# Side-chain chemistry at a nanobody interface with CspA

A surface that mixes charged groups with exposed aromatic rings poses a double problem: a binder must cover the nonpolar patches while replacing the water it strips from the charges beside them. The site considered here, on the putative major cold shock protein CspA of Aerococcus christensenii, is such a surface, with acidic, basic and aromatic residues spread over strands and loops. All complexes described are computer models, and every binding outcome is a prediction drawn from them, not a measurement.

Target sequence: MYEGYVESYNAQKGYGYLVIENDPSKEKIFIHQSALERLNIPSLIVGQRVLFEVAPGRKGPQAVALQLM

Starting nanobody: QVQLVESGGGSVQAGGSLRLSCVASGDTSSIYYMGWFRQAPGKEREGVAALNRGNGRTYYADSVKGRFTVSLDNAKNTVYLQMNSLKPEDTALYYCAAGVLRGSSPSSGEGEYYWGQGTQVTVSA

Predicted starting complex, target first:
């Protein structure tokens, strides 16, 4: 389980990126709108604090099991 | 260009272990992610484990956490998958994958991704 924040989100395209808290590498973790469905929300707000897991994805690491803080 | 060659597949009984290896060759200095995917018959290819070379982080699918370990030997350009406590559900063709960044921007969505030809893992009950 990682703690982090929303770095970007494009509601029209349905994806964005998260960053892990206190990560000097600023590794961008892909998040797809499908991860928001369990939360019943249409989009994310830049700077929103989140908890998430990361799984391997075809476009690199991908956020799953998203929770808003 | 990057070439990936997997080895270490085979048949084992449930509860057994296997270690897969993947040797990268070619323009390996640009590889940013290395990892493993698998595809069972009739299913889509799914991510199993990945490693970020820049920061050393590892990521796992929930179905393999605690049983599989990905690791990297940078000197040999080789990524490993140690698979313990194998289950029949782990039966699949396992592919090595490498994400290569183009230019100076580390973007997880915009690189070239290279794939090996796969190595078969079969786990019998």

Numbering runs sequentially along each chain and follows no antibody scheme. CspA residues are labelled as the target's, and all others belong to the nanobody. Each mutant is made from, and compared with, the best design so far, called the template.

In the starting model, Y33 of CDR1 and N52, N55, R57 and Y59 of CDR2 gather around target E27. Framework F37 lies against target G57 and R58, framework K65 pairs with target E53, and Y113 of CDR3 rests on target K59.

## CDR3 and CDR2 along the target's loops

The first mutant changes CDR3 with S to T at position 108, G to A at position 109 and Y to W at position 113. Predicted affinity is essentially unchanged, so the starting design remains the template. S108 and G109 only graze target Y17 and K59, whereas T108 hydrogen-bonds to the backbone of target K59 and the A109 backbone bonds to target Y17. W113 leaves target K59 for target G60 and the backbone of target R58. Added hydrogen bonds thus need not bring a predicted gain.

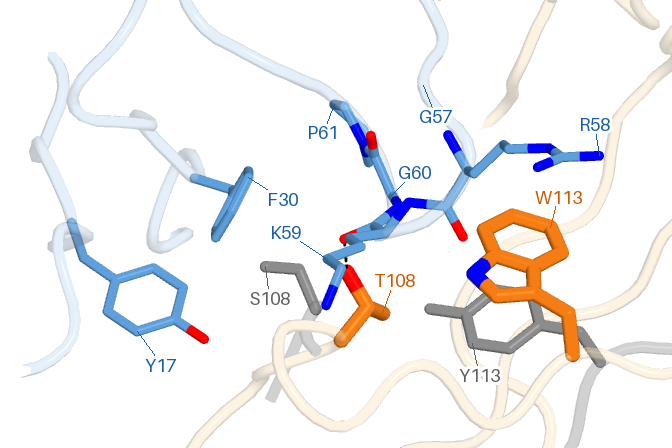
Y to W at position 113 and S to T at position 108 near target Y17, R58, K59 and G60, with old side chains gray, new ones orange and target residues blue. Only one of the repeated predictions is pictured each time, with dashes for its possible hydrogen bonds; a bond that most other predictions lack is treated as absent in the text.

N to Q at position 55, R to D at position 57 and G to S at position 109 together cause a large predicted loss. In the template, N55 hydrogen-bonds to target S25 and E27, while R57 lies on target I20 and forms salt bridges with target D23 and E27. The mutant cannot be placed reliably on the target. Repulsion between D57 and the acidic loop is a plausible cause, though the mutations are not separated.

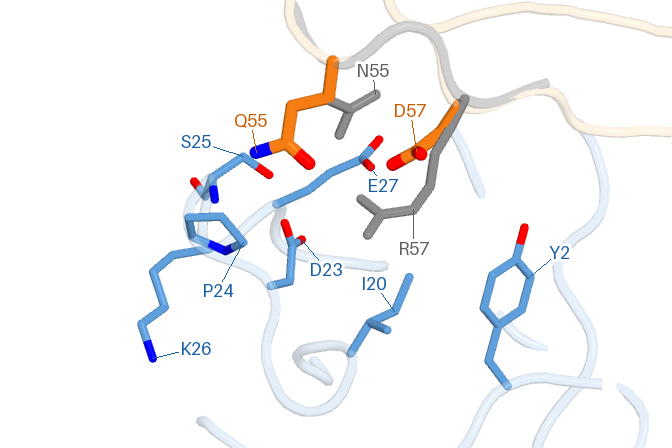
R to D at position 57 and N to Q at position 55, laid onto the template's pose beside target I20, D23, S25 and E27.

With P to L at position 106, predicted affinity rises, and this mutant becomes the template. The CDR3 proline has no stable contact with the target, but L106 hydrogen-bonds through its backbone to target Y17. Replacing proline frees the main chain and restores an amide hydrogen, so the benefit may come from the backbone more than from the leucine side chain.

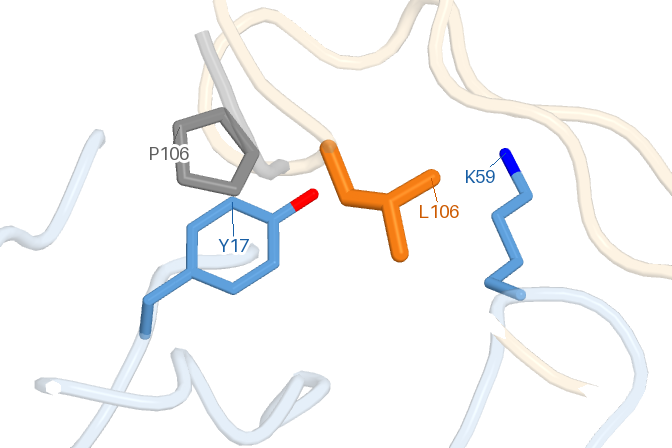
P to L at position 106 near target Y17 and K59, with the two binders superposed.

## CDR1 and CDR2 around target E27

Y to F at position 59 weakens the modelled interaction. Y59 hydrogen-bonds to target E27 and lies against it and target Y2, V54, P56 and P61. Phenylalanine, lacking only the hydroxyl, loses that bond along with the contacts to target Y2 and P56. The hydroxyl probably both satisfies the carboxylate and helps seat the ring.

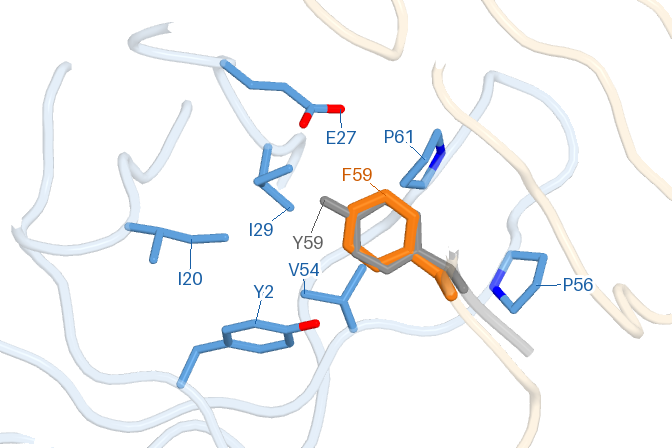
Y to F at position 59 among target Y2, E27, V54, P56 and P61.

The next mutant pairs N to T at position 52 with R to K at position 57, and predicted affinity falls. T52 keeps the asparagine's hydrogen bond to target E27, but K57 only brushes target D23 and E27, where arginine forms salt bridges. Y33 also leaves target E27, and new bonds to the backbone of target G57 and K59 do not compensate. The contacts suggest that positive charge alone cannot replace arginine's broad guanidinium group, although T52 may share responsibility.

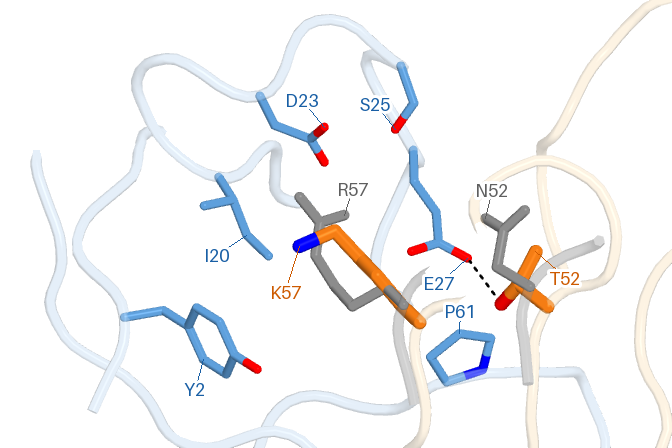
R to K at position 57 and N to T at position 52 beside target I20, D23 and E27.

Combining N to Y at position 55, R to K at position 57 and Y to N at position 59 makes binding far less likely, by the model. No dependable complex emerges. All the replaced CDR2 residues engage target E27 in the template, so the mutant presumably dismantles much of the network around that carboxylate.

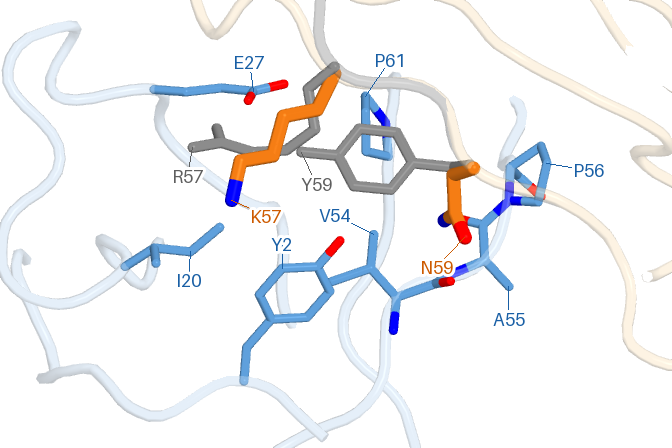
Y to N at position 59 and R to K at position 57, laid onto the template's pose near target Y2, I20, E27 and V54.

N to R at position 55, on its own, is predicted to be very harmful. The asparagine bonds to target S25 and E27, whereas the arginine mutant finds no well-defined binding position. A positive charge might seem suited to an acidic loop, but this spot appears to need a short polar group that fits at close range.

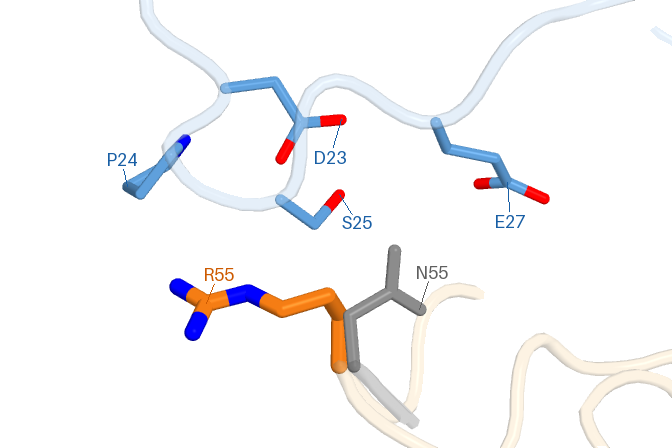
N to R at position 55 beside target D23, P24, S25 and E27.

For Y to H at position 33, R to S at position 57 and S to F at position 107, predicted affinity drops sharply. In the template, Y33 bonds to target E27 and rests on target P61, R57 bridges the acidic residues, and S107 of CDR3 touches target Y17. The mutant's placement is too uncertain to reveal new contacts. Serine cannot make the salt bridges, which is one likely contributor.

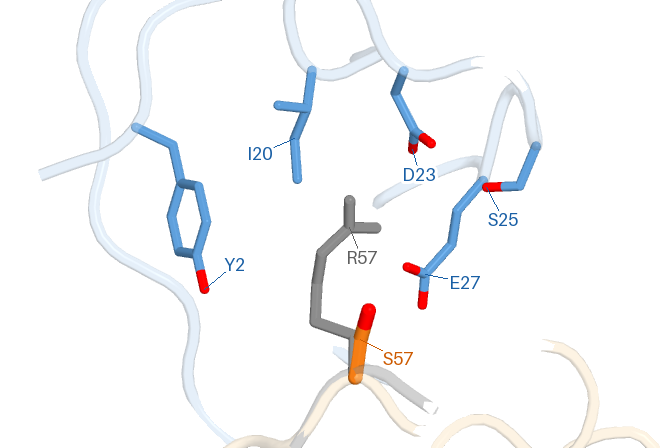
R to S at position 57, laid onto the template's pose near target I20, D23 and E27.

## The strands bearing target Y17 and V54

S to P at position 108 with Y to M at position 113 gives a predicted gain, and both mutations join L106 in the template. Where S108 only skims target Y15, P108 lies against target Y17 and K28 and makes a backbone hydrogen bond to that tyrosine. M113 keeps the contact with target R58 but gives up target G60. Elsewhere, G109 forms a main-chain bond with target K59, Y33 trades target E27 for the backbone of target G57 and G60, and Y59 leaves target Y2. Proline may steady CDR3 against the aromatic ring, but neither mutation is tested alone.

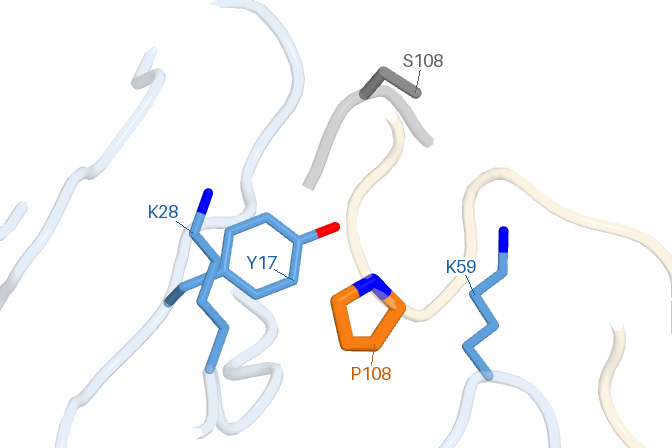
S to P at position 108 near target Y17, K28 and K59, with the two binders superposed.

The modelled interaction gets much weaker with Y to H at position 59 and P to Q at position 108. H59 still touches target V54 and P56 but loses target P61 and the bond to target E27. Q108 makes only glancing contact with target Y17 and K59, and the bonds from Y33 to target G60 and from G109 to target K59 disappear. CDR2 and CDR3 seem to loosen together, which may explain the size of the loss.

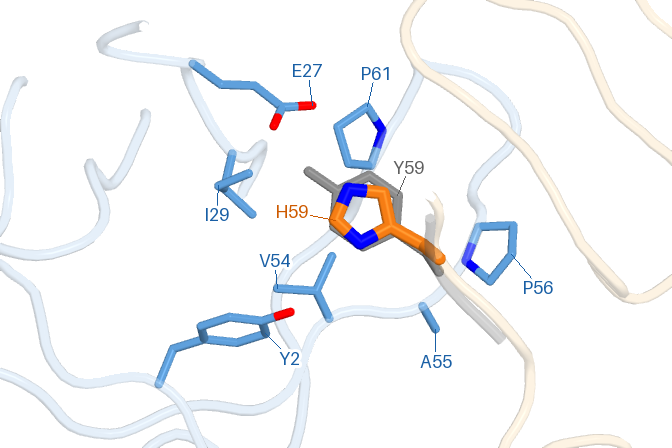
Y to H at position 59 among target E27, V54, P56 and P61.

Y to R at position 59 alone produces a large predicted loss. The tyrosine bonds to target E27 while covering target V54, P56 and P61, and with arginine the model settles on no reliable arrangement. Arginine could in principle pair with the glutamate, but it is probably a poor substitute for a ring on this nonpolar patch.

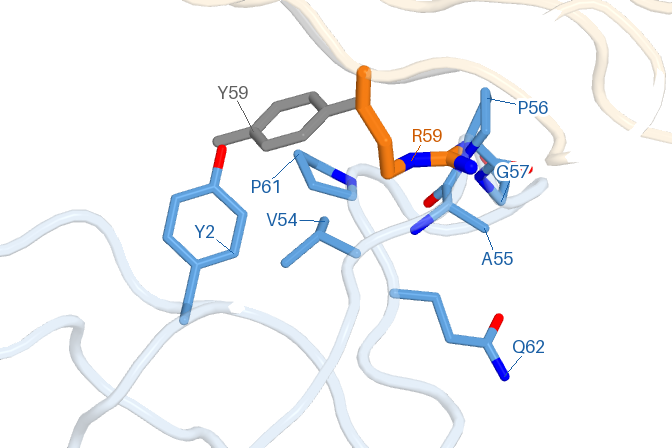
Y to R at position 59, laid onto the template's pose near target Y2, V54, P56 and P61.

A mutant carrying Y to Q at position 32, R to Q at position 57 and Y to K at position 59 is much less likely to bind, by the model. Its own contacts cannot be assigned with confidence. Since Y32 of CDR1 scarcely reaches target K59 and G60 in the template, removal of the R57 charge and the Y59 ring is the likelier explanation.

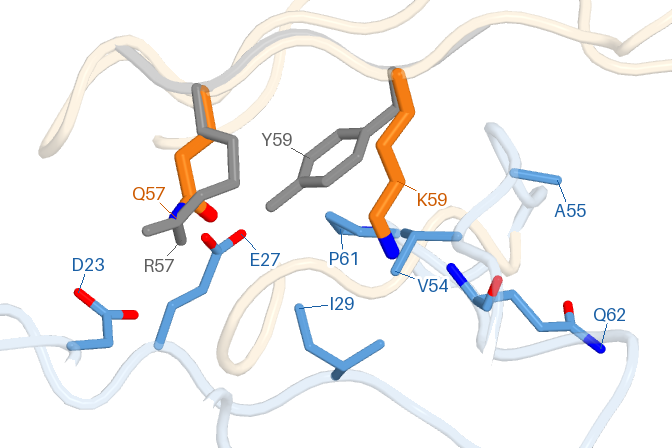
Y to K at position 59 and R to Q at position 57, laid onto the template's pose near target D23, E27, V54 and P61.

## CDR3 at target Y15, Y17 and F30

G to A at position 109 is predicted to be harmless but of no clear benefit, and the template keeps its glycine. Alanine exchanges the main-chain bond with target K59 for a backbone bond to target Y17 and contact with target Y15 and F30. S107 also gains a bond to target Y17. The old and new interactions appear to be of similar worth.

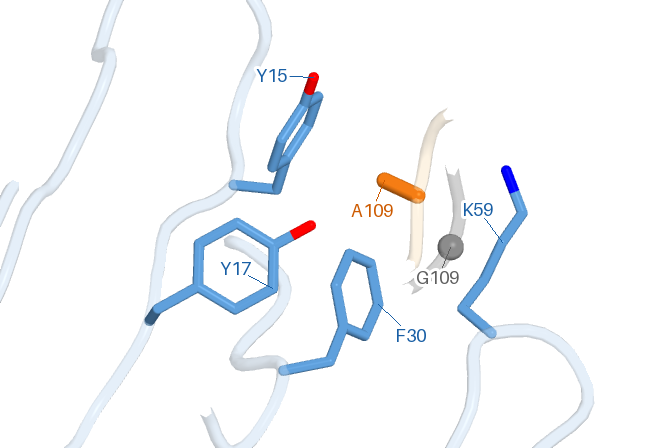
G to A at position 109 near target Y15, Y17, F30 and K59.

When G to L at position 99 and S to Y at position 107 accompany G to A at position 109, the modelled interaction gets stronger, and all three enter the template. S107 touches target Y17 and bonds to target K28, whereas the larger Y107 lies against both and reaches target E7 with a hydrogen bond. L99 merely grazes target K59 and G60, where glycine has no steady contact, and A109 sits as in the preceding mutant. Y33 returns to target E27, and Y59 regains target Y2 while leaving target P56. As A109 alone is neutral, Y107 is the most plausible source of the gain.

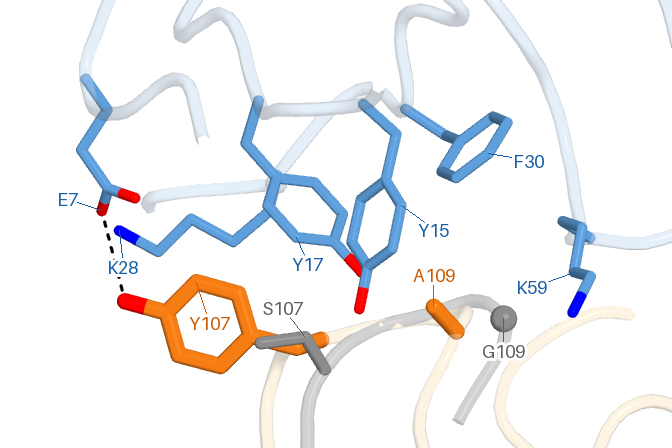
S to Y at position 107 and G to A at position 109 beside target E7, Y15, Y17, K28 and F30.

Y to S at position 107 reverses just that mutation, and predicted affinity falls. Serine touches and hydrogen-bonds to target Y17 but makes no contact with target E7 or K28. The loss occurs even though framework D62 no longer sits near the like charge of target E53. This isolates a contribution from Y107, probably through its reach and broad ring, and the template retains it.

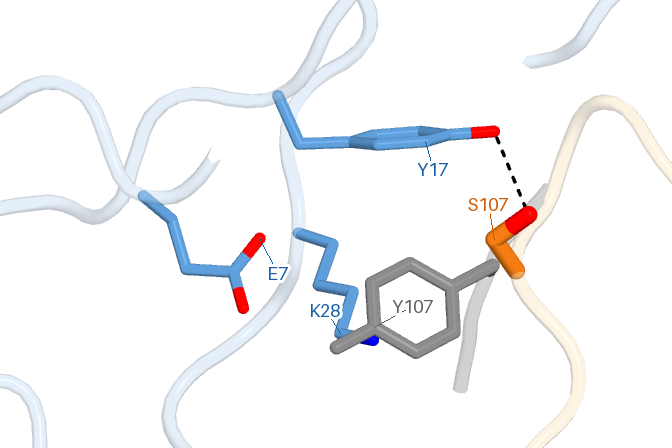
Y to S at position 107 near target E7, Y17 and K28.

A to I at position 109 leaves the modelled interaction about as strong as before, so alanine stays. Isoleucine keeps the backbone bond to target Y17 and the contact with target Y15, and leans on target Y17 in place of target F30. The aromatic patch seems to accept extra bulk without rewarding it.

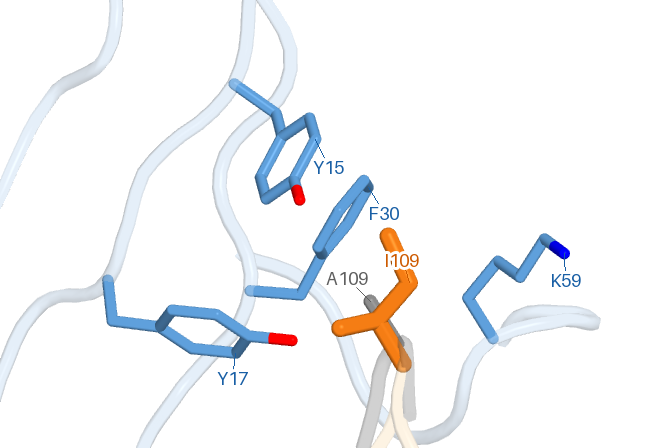
A to I at position 109 near target Y15, Y17 and F30.

A to F at position 50 with A to P at position 109 is predicted to be harmful. In CDR2, F50 extends the alanine's contact with target P56 to target G60 and P61. P109 still touches target Y15 and F30 but loses the backbone bond to target Y17, and Y107 parts from target E7. Proline's lack of an amide hydrogen could explain this, although crowding by F50 cannot be excluded.

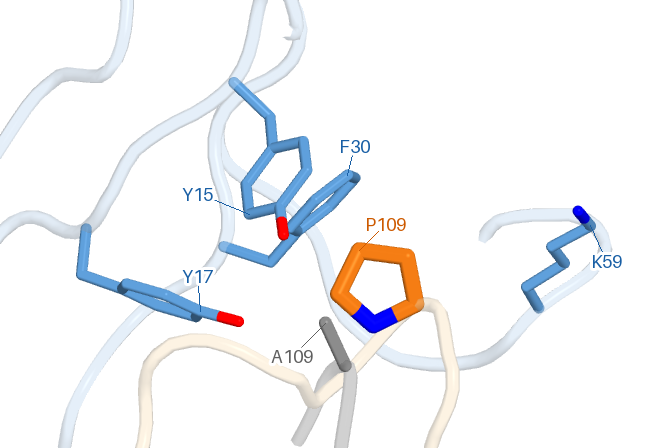
A to P at position 109 near target Y15, Y17 and F30.

## The interface as a whole

The best design carries L99, L106, Y107, P108, A109 and M113, all in CDR3. Its predicted affinity is far above that of the starting nanobody, and its interface is modelled with confidence.

Final nanobody: QVQLVESGGGSVQAGGSLRLSCVASGDTSSIYYMGWFRQAPGKEREGVAALNRGNGRTYYADSVKGRFTVSLDNAKNTVYLQMNSLKPEDTALYYCAALVLRGSSLYPAEGEMYWGQGTQVTVSA

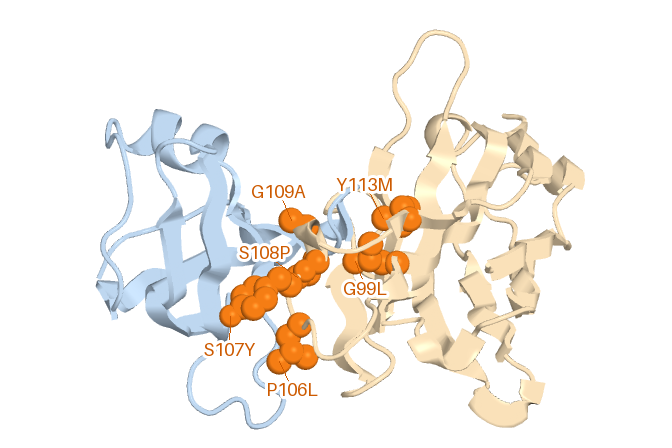
The final complex, with the target pale blue, the nanobody pale orange and the side chains that differ from the start as orange spheres.

The predictions favor a binder that surrounds target E27 with the polar groups of Y33, N52, N55, R57 and Y59. Single mutations support a short amide at position 55 and a tyrosine, with both ring and hydroxyl, at position 59. Arginine appears preferred at position 57, where it bridges target D23 and E27, though that evidence comes from combined mutations, as it does for positions 33 and 52. F37 and K65 supply framework contacts whose importance is untested.

Against the target's aromatic face, the predictions favor tyrosine at position 107, leucine over proline at position 106, and P108 together with M113. Position 109 accepts glycine, alanine or isoleucine, each of which keeps a backbone hydrogen bond to the target. The changes to avoid, by the model, are arginine at position 55, replacement of R57 or Y59, serine at position 107, and F50 combined with P109. Near the acidic loop, side-chain shape and hydrogen-bond geometry appear to matter more than simply adding an opposite charge.